Interviewer: What chemical problem does this site pose?

Designer: It is mixed. Helices on the target offer a greasy surface, but acidic, basic and polar groups sit around it. A binder has to cover the grease while giving the charged and polar groups suitable partners.

Interviewer: The target is an alkylhydroperoxidase from Methylococcaceae, and the binder is a 66-residue miniprotein. Every structure and every binding effect we discuss is computed; none has been measured in a laboratory. Here are the sequences.
Target: MSERINYWKLIGPEATFLTQIEDKLNHGPLDLRLLETVRLRASQINGCGFCVRYHSQRLRMLGETEERIDLIIAWREAPCYSEREQAVLQWAETITLLSDHRNVPDTMYEQTRQFLSEEELASLTLAVAMANVWNRIAVAFRTDHSSIETLLKAADNMEQYSDQKIGRA
Starting binder, our first parent sequence: NKDLEILKKLFEELKEVVMGSDDPDKDKVDELFNKIAKLIRENPDDPEIQEYRGLTWFLFPAAFVN

Predicted starting complex, target first:
């Protein structure tokens, strides 16, 4: 309902480093649709309504189907995700729920490595950790949802998703 | 690089508009952001210009603080 703290100006220098990290991840070895999928899943787990709205709309801008967006929350029961996507989603859940499990089993690591290079897995893990950073800030400070449309337009202008959301160019 | 020099000037102007006021002119913010975004898109192979993507992204949500 009411925002507690608008942190963008209060910790501007720190927030700038965070957005630079996000930019590097978005242009790294993992495709942006896969990154937005795990960011959405982490946001669902953490109950970040702002982040769920933002990342689900980012997926739509990237051409993801409504069926696949809707089923991310229940991906284990959904027939529409590849083995690689399932491994990525499982890894993202494990990293997000780390305080519940307090370990990452060797078998899970080995299964994930069947689908991801070391570089891809390092990038995925940082992206999930960063999603958790944003989730915590937005939930703790009740980030106002009224800015979501504006932020999505800014992201589109910077990357031109609108010109390429049907296919890659 | 002329595009880089133009970009630096636009970025400093955007930073001043956003950070120099408690209630930034949102139309001016939009104008400057779009000009910067255009230069970044037009120079995909210039790593110095591409570094402004993450830096500029921070300033847009900061402008809508209040």
């Amino acid at each position: 309902m009411s925002e507690r703290i608008n942190y963008w100006k209060l910790i501007g220098p720190e927030a700038t480093f965070l957005t630079q990290i996000e930019d590097k991840l978005n242009h790294g070895p993992l495709d942006l649709r896969l990154l937005e999928t795990v960011r959405l899943r982490a946001s669902q787990i953490n109950g970040c309504g702002f982040c769920v709205r933002y990342h689900s709309q980012r997926l739509r801008m990237l051409g993801e189907t409504e069926e696949r967006i809707d089923l991310i929350i229940a991906w284990r029961e959904a027939p529409c995700y590849s083995e690689r996507e399932q491994a990525v989603l499982q890894w993202a859940e494990t990293i997000t729920l780390l305080s519940d499990h307090r370990n990452v089993p060797d078998t899970m690591y080995e299964q994930t490595r069947q689908f991801l290079s070391e570089e891809e897995l390092a990038s995925l893990t940082l992206a999930v950790a960063m999603a958790n950073v944003w989730n915590r800030i937005a939930v703790a400070f009740r980030t106002d949802h009224s800015s979501i449309e504006t932020l999505l337009k800014a992201a589109d202008n910077m990357e031109q998703y609108s010109d390429q959301k049907i296919g890659r160019a | 690089n002329k595009d880089l020099e133009i970009l630096k000037k636009l970025f400093e102007e955007l930073k001043e508009v956003v950070m120099g006021s408690d209630d930034p002119d949102k139309d001016k913010v939009d104008e400057l952001f779009n000009k910067i975004a255009k230069l970044i898109r037009e120079n995909p192979d210039d790593p110095e210009i591409q570094e402004y993507r993450g830096l500029t992204w921070f300033l847009f949500p900061a402008a809508f603080v209040n």

Designer: In the starting model, the binder's helix 3 does most of the work. Its W57, F58 and F60 cover the target's greasy surface, while its R53 pairs with the target's D23 and E159. Helix 2 lies along the target's N157 and M158, and the end of helix 1 meets the target's K9.

Interviewer: Step 1 is D22K/A37P/L55I: a loop residue near the target's K9, a helix 2 residue against N157 and M158, and a helix 3 residue against Q20. Is it predicted to improve binding, or is it a liability?

Designer: It's a predicted liability, worse than the parent sequence, which stays. The model no longer places these residues with confidence. K22 would bring positive charge near the target's K9, which may hurt, but three changes together can't be separated.

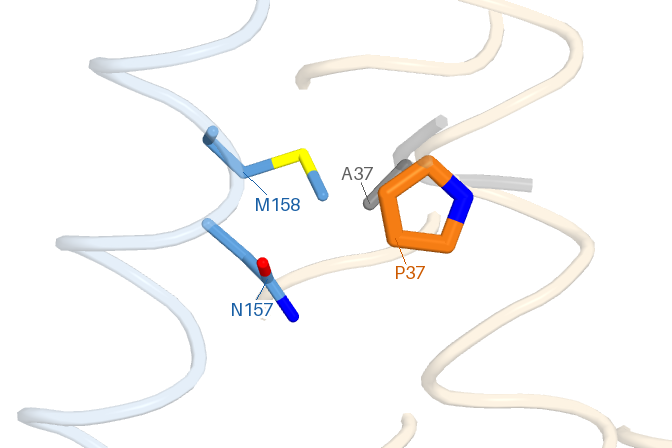
A37P, with the old side chain in gray, the new one in orange and the target's N157 and M158 in blue. Each close-up shows one of several predicted models, with close polar atoms joined by dashes; only those that persist from model to model count as bonds in the text.

Interviewer: Step 2 is P61V, in helix 3, where the proline touches the target's W8 and L151. Should this variant bind worse than the parent sequence?

Designer: No, it should bind far better, and V61 is carried forward. The contacts don't explain it: V61 still touches W8 but loses L151 in this model. Perhaps valine simply suits a helix better than proline does.

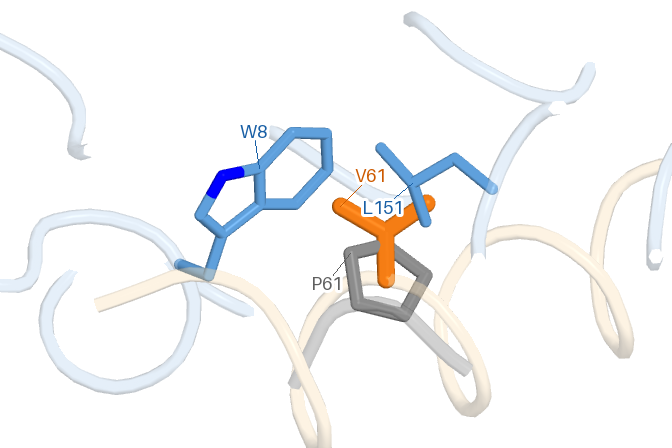
P61V beside the target's W8 and L151.

Interviewer: Step 3 is A37L/R53F/F64L. A37 now touches M158, R53 pairs with D23 and E159 and bonds to H27, and F64 sits on T150, all on the target. Is the variant predicted to be better, worse or the same?

Designer: Far worse, so the parent sequence stays. The model loses confidence in where all three residues sit. F53 has no charge to offer D23 and E159, a likely part of the problem, though the other changes may share the blame.

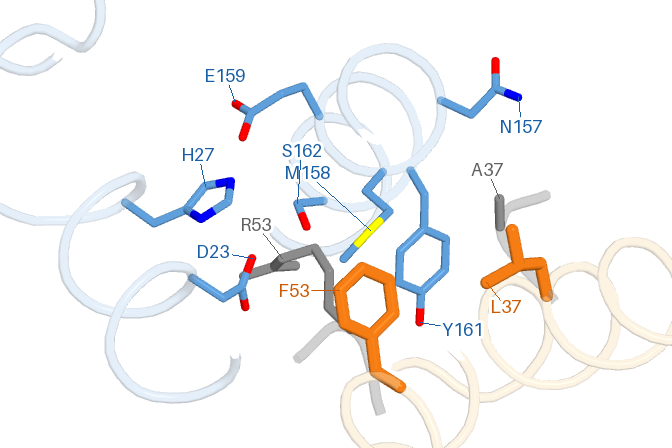
R53F and A37L near the target's D23, H27, N157, M158 and E159.

Interviewer: Step 4 is V18I/Q50L/W57Y. V18 ends helix 1 with a backbone hydrogen bond to the target's K9, Q50 is near D23, and W57 lies against T19, L151, A154 and A155. Is this predicted to improve binding?

Designer: No, it makes predicted binding far worse, and the parent sequence stays. Y57 keeps T19, A154 and A155 but loses L151, and the binder's V18, M19 and S21 all let go of K9. Tyrosine is smaller and more polar than tryptophan, which may cost greasy contact, but the changes came together.

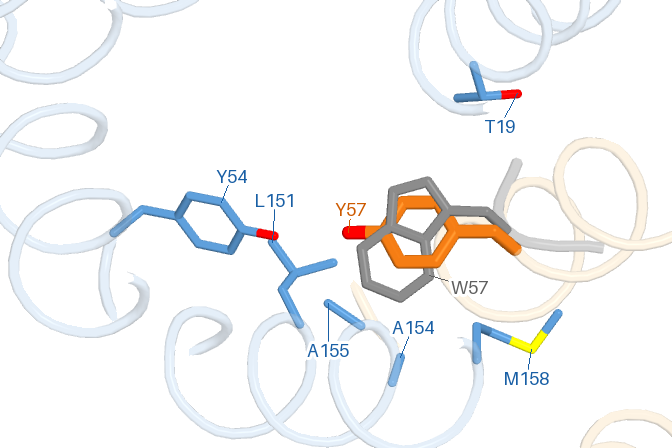
W57Y against the target's T19, L151, A154 and A155.

Interviewer: Step 5 is A37P by itself, in helix 2 against the target's M158. How is binding predicted to shift, if at all?

Designer: It shifts sharply downward, so A37 stays. P37 actually touches both N157 and M158, but the binder's I40 loses M158 and N34 loses its hydrogen bond to N157. A likely reason is that proline fits poorly within a helix.

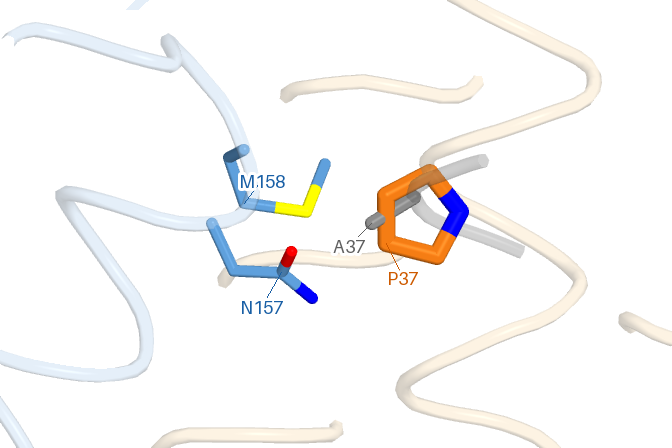
A37P beside the target's N157 and M158.

Interviewer: Step 6 is R41D, also in helix 2. R41 hydrogen-bonds to the target's N157, including its backbone, and rests on M158 and Q160. Is this change predicted to improve binding, or is it a liability?

Designer: It's a serious predicted liability, far worse than the parent sequence, which stays. D41 touches Y161 instead, and the binder's A37 and I40 both lose M158. Aspartate is shorter and carries the opposite charge, so it probably can't replace what arginine does here.

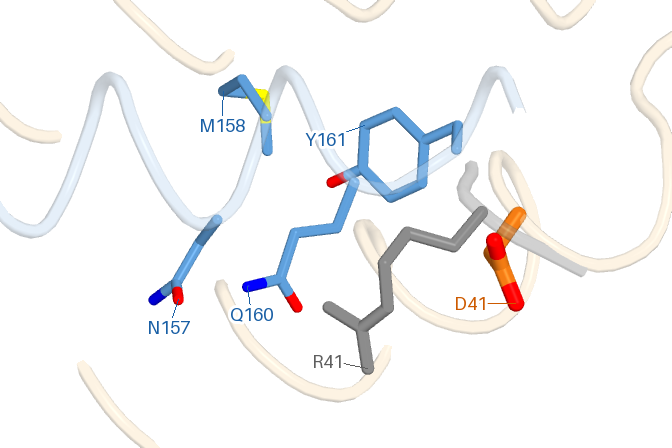
R41D near the target's N157, M158, Q160 and Y161.

Interviewer: Step 7 is A37G, where alanine's small side chain meets the target's M158. Should this variant bind worse than the parent sequence?

Designer: Yes, far worse by prediction, so alanine stays. G37 makes only a faint contact with Y161, while the binder's I40 loses M158 and R41 loses its bond to N157's backbone. Glycine has no side chain to fill the space, which may let this stretch shift.

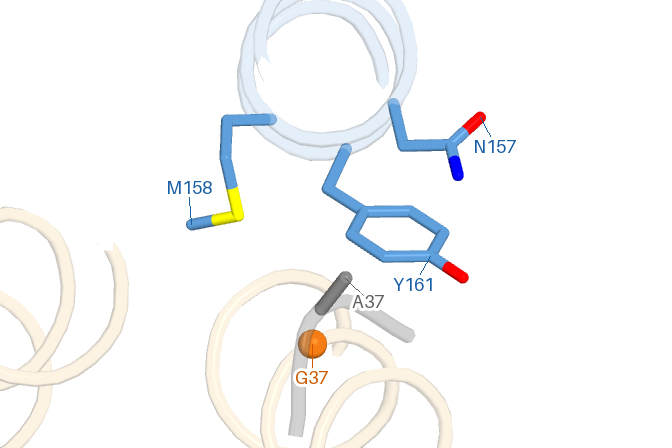
A37G near the target's N157, M158 and Y161.

Interviewer: Step 8 is A37Y/R41A/R53D, which alters the alanine against M158 and both arginines, the one bonding to N157 and the one pairing with D23 and E159. Is it predicted to be better, worse or the same?

Designer: Far worse, and the parent sequence stays. None of the three residues has a confident position in the model. D53 would set negative charge against the target's acidic D23 and E159, a plausible source of repulsion, but the trio can't be untangled.

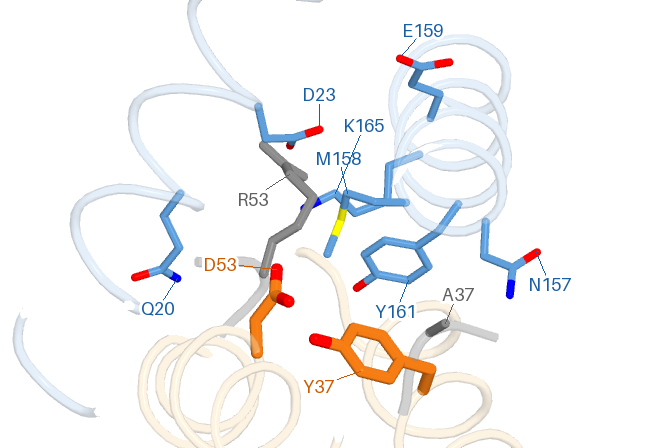
R53D and A37Y near the target's D23, N157, M158, E159 and Y161.

Interviewer: Step 9 is V65Q, near the end of helix 3, where valine touches the target's W8 and L151. Is this predicted to improve binding?

Designer: Yes, it's predicted to be better, and Q65 joins the parent sequence. It keeps W8, gives up L151, and gains a hydrogen bond to S147 plus a backbone one to N6. A polar side chain probably suits this polar edge better than valine.

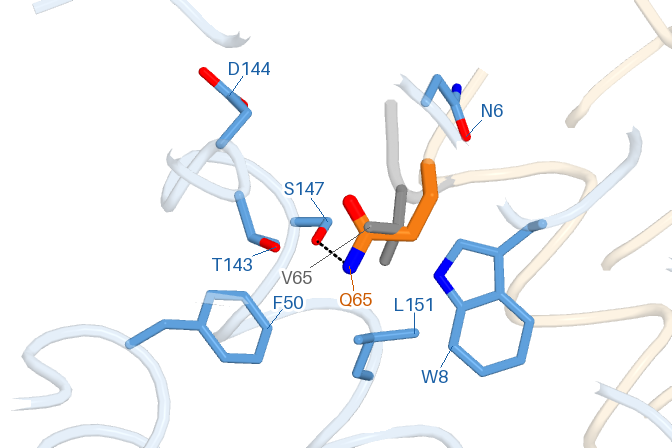
V65Q among the target's N6, W8, S147 and L151.

Interviewer: Step 10 is E42D, in helix 2, where the glutamate has no steady contact with the target. How is binding predicted to shift, if at all?

Designer: It doesn't shift noticeably, and the parent sequence stays as it was. D42 has no steady contact either, and the negative charge is kept, so a flat result is unsurprising.

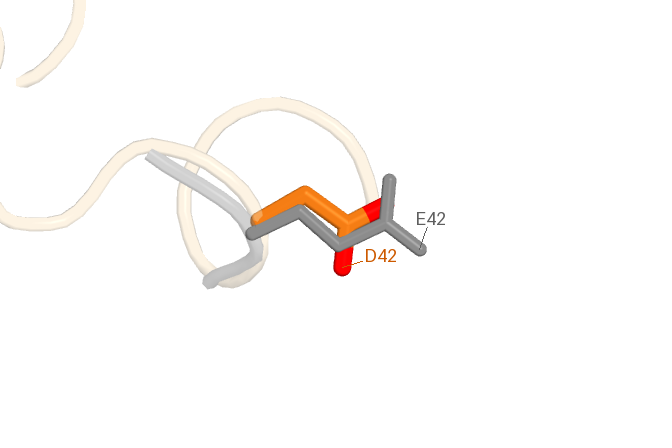
E42D, with no target residue close enough to be drawn.

Interviewer: Step 11 is F60N/F64N/N66S. F60 covers the target's T150, L151 and A154, F64 sits on T150, and N66 makes a backbone hydrogen bond to N6. Is it predicted to improve binding, or is it a liability?

Designer: It's a strong predicted liability, far worse, so the parent sequence stays. N60 keeps only faint contact, N64 still touches T150, and S66 loses the bond to N6. Putting polar asparagines on a greasy surface is a likely cost, though no single change can be blamed.

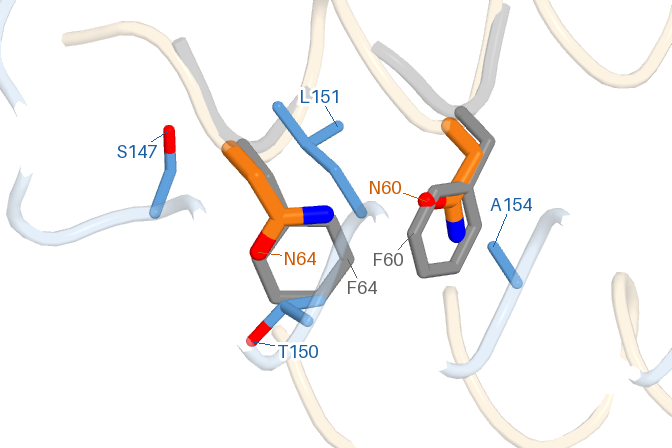
F60N and F64N near the target's S147, T150, L151 and A154.

Interviewer: Step 12 is P24Q/R53L/F58L: a loop proline near the target's K9, the arginine facing D23 and E159, and a phenylalanine set among W8, G12, A15, T16 and T19. Should this variant bind worse than the parent sequence?

Designer: Yes, far worse by prediction, and the parent sequence stays. The model can't place the changed residues confidently. L53 lacks the charge to pair with D23 and E159, and L58 lacks an aromatic ring; either could matter.

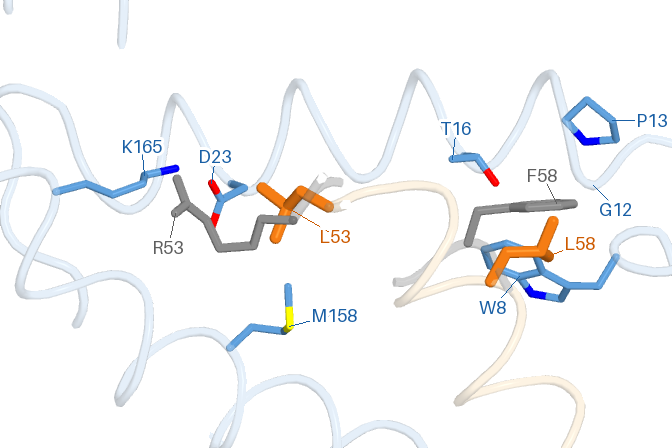
F58L and R53L near the target's W8, G12, T16, D23 and M158.

Interviewer: Step 13 is D30I/E42D/F64I. D30 and E42, in helix 2, have no steady contact with the target, while F64 in helix 3 sits on T150. Is it predicted to be better, worse or the same?

Designer: Better, and all three changes are carried forward. I64 reaches L151 as well as T150, I30 makes a faint contact with T150, and Q65 gains a hydrogen bond to W8. E42D was neutral alone, so the gain probably comes from I30, I64 or both, each greasy beside a partly greasy patch.

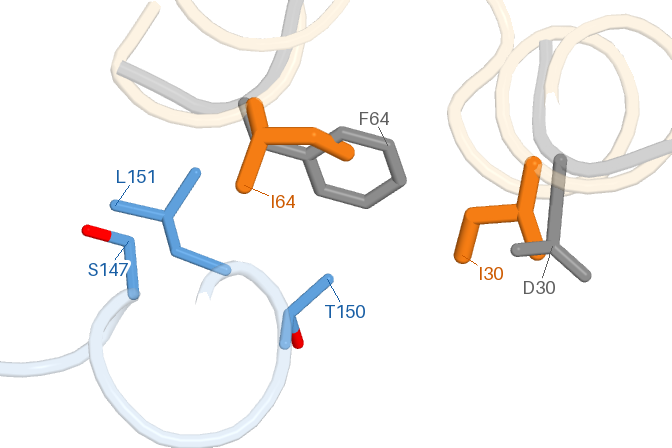
F64I and D30I near the target's S147, T150 and L151.

Interviewer: Step 14 is R53Y/L55P/T56V, all in helix 3. R53 faces D23 and E159, L55 touches Q20, and T56 lies near M158, all on the target. Is this predicted to improve binding?

Designer: No, it makes predicted binding far worse, and the parent sequence stays. Y53 keeps a hydrogen bond to E159 but loses the charge pairing, P55 moves to T16, and G54 loses its backbone bond to T19. The missing positive charge is a likely factor, with proline in a helix another suspect.

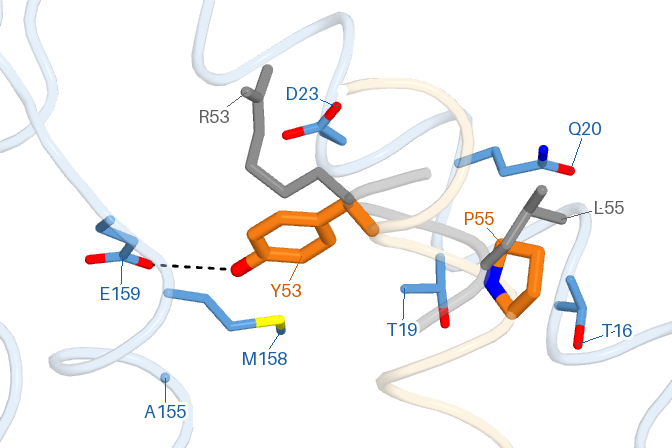
R53Y and L55P near the target's T16, T19, Q20, D23, M158 and E159.

Interviewer: Step 15 is F33Y, in helix 2, where the ring rests on the target's A154 and M158. How is binding predicted to shift, if at all?

Designer: It doesn't shift noticeably, so F33 stays. Y33 keeps both contacts and adds a hydrogen bond to A154's backbone. The ring is kept, which may be what counts; the extra bond brings no predicted gain.

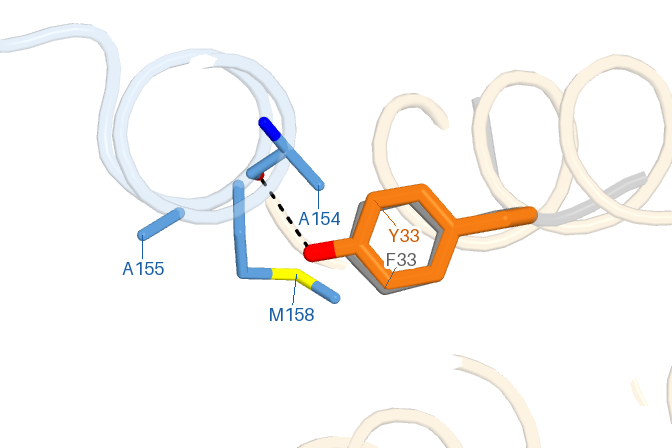
F33Y against the target's A154 and M158.

Interviewer: Step 16 is G54K, in helix 3, where glycine's backbone hydrogen-bonds to the target's T19. Is it predicted to improve binding, or is it a liability?

Designer: It's a severe predicted liability, far worse, so glycine stays. The T19 bond disappears, as do the contacts that V18, M19 and S21 make with K9. K54 also sits close to the target's K24, and two positive charges repel, a likely reason for the loss.

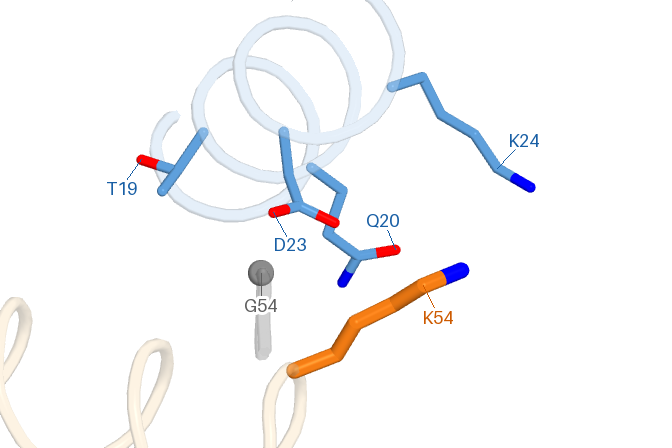
G54K near the target's T19, Q20, D23 and K24.

Interviewer: Step 17 is N34E, in helix 2, where asparagine hydrogen-bonds to the target's N157. Should this variant bind worse than the parent sequence?

Designer: No, about the same by prediction, and the parent sequence stays. E34 only grazes N157, so the hydrogen bond is gone at no visible cost. It probably contributes little.

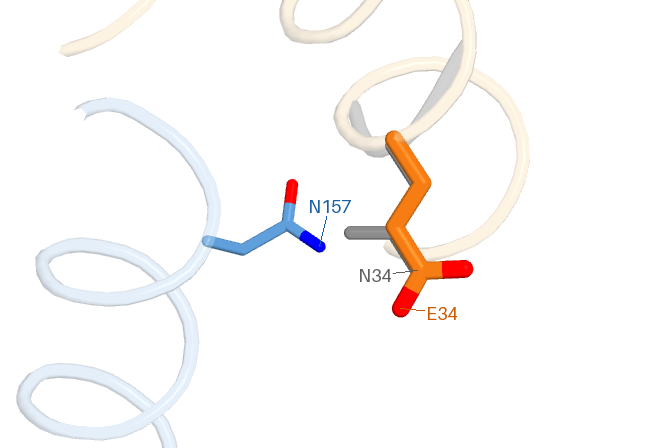
N34E beside the target's N157.

Interviewer: Step 18 is Q50R/T56I/F58M, all in helix 3. Q50 is near D23, T56 near M158, and F58 among W8, G12, A15, T16 and T19, all on the target. Is it predicted to be better, worse or the same?

Designer: Worse, so the parent sequence stays. M58 touches the same residues as F58, and I56 gains M158, but I40 loses M158 and R53 loses its pairing with E159. Losing the aromatic ring may matter too, but the contacts don't settle which change is responsible.

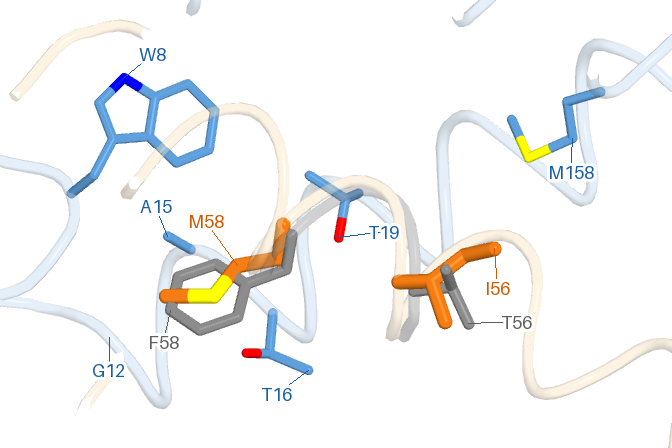
F58M and T56I near the target's W8, G12, A15, T16, T19 and M158.

Interviewer: Which sequence stands at the end?

Designer: The one from step 13, predicted to bind far better than the start. It carries D30I/E42D/P61V/F64I/V65Q.
Final binder: NKDLEILKKLFEELKEVVMGSDDPDKDKVIELFNKIAKLIRDNPDDPEIQEYRGLTWFLFVAAIQN

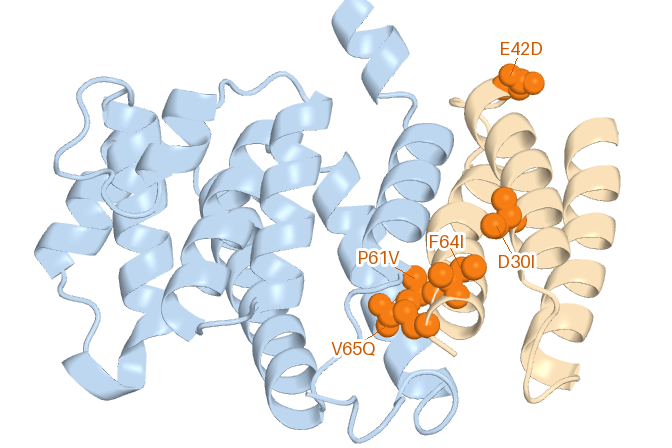
The whole final complex, target in pale blue and binder in pale orange, with the side chains that differ from the start as orange spheres.

Interviewer: So what does this target want from a binder?

Designer: The predictions favor a greasy helix 3 with charge in the right places. Against the target's T19, L151 and A154, keep large aromatics at W57 and F60, and keep F58 near W8 and T16. Their replacements lost only in combinations, so that advice is firm in direction but not proven position by position. V61 is clearly favored over proline, and Q65 over valine. I64 looks good, though it arrived with I30.

For charge, keep R53 facing D23 and E159. Phenylalanine, aspartate, leucine and tyrosine all appeared there in losing combinations. Keep R41 on N157 too, since aspartate alone was predicted to be far worse.

Where the fit is close, keep A37 small but not absent: glycine and proline each failed alone. Keep G54 as well, and avoid adding positive charge beside K24. Positions 33, 34 and 42 look more forgiving, at least to tyrosine, glutamate and aspartate respectively.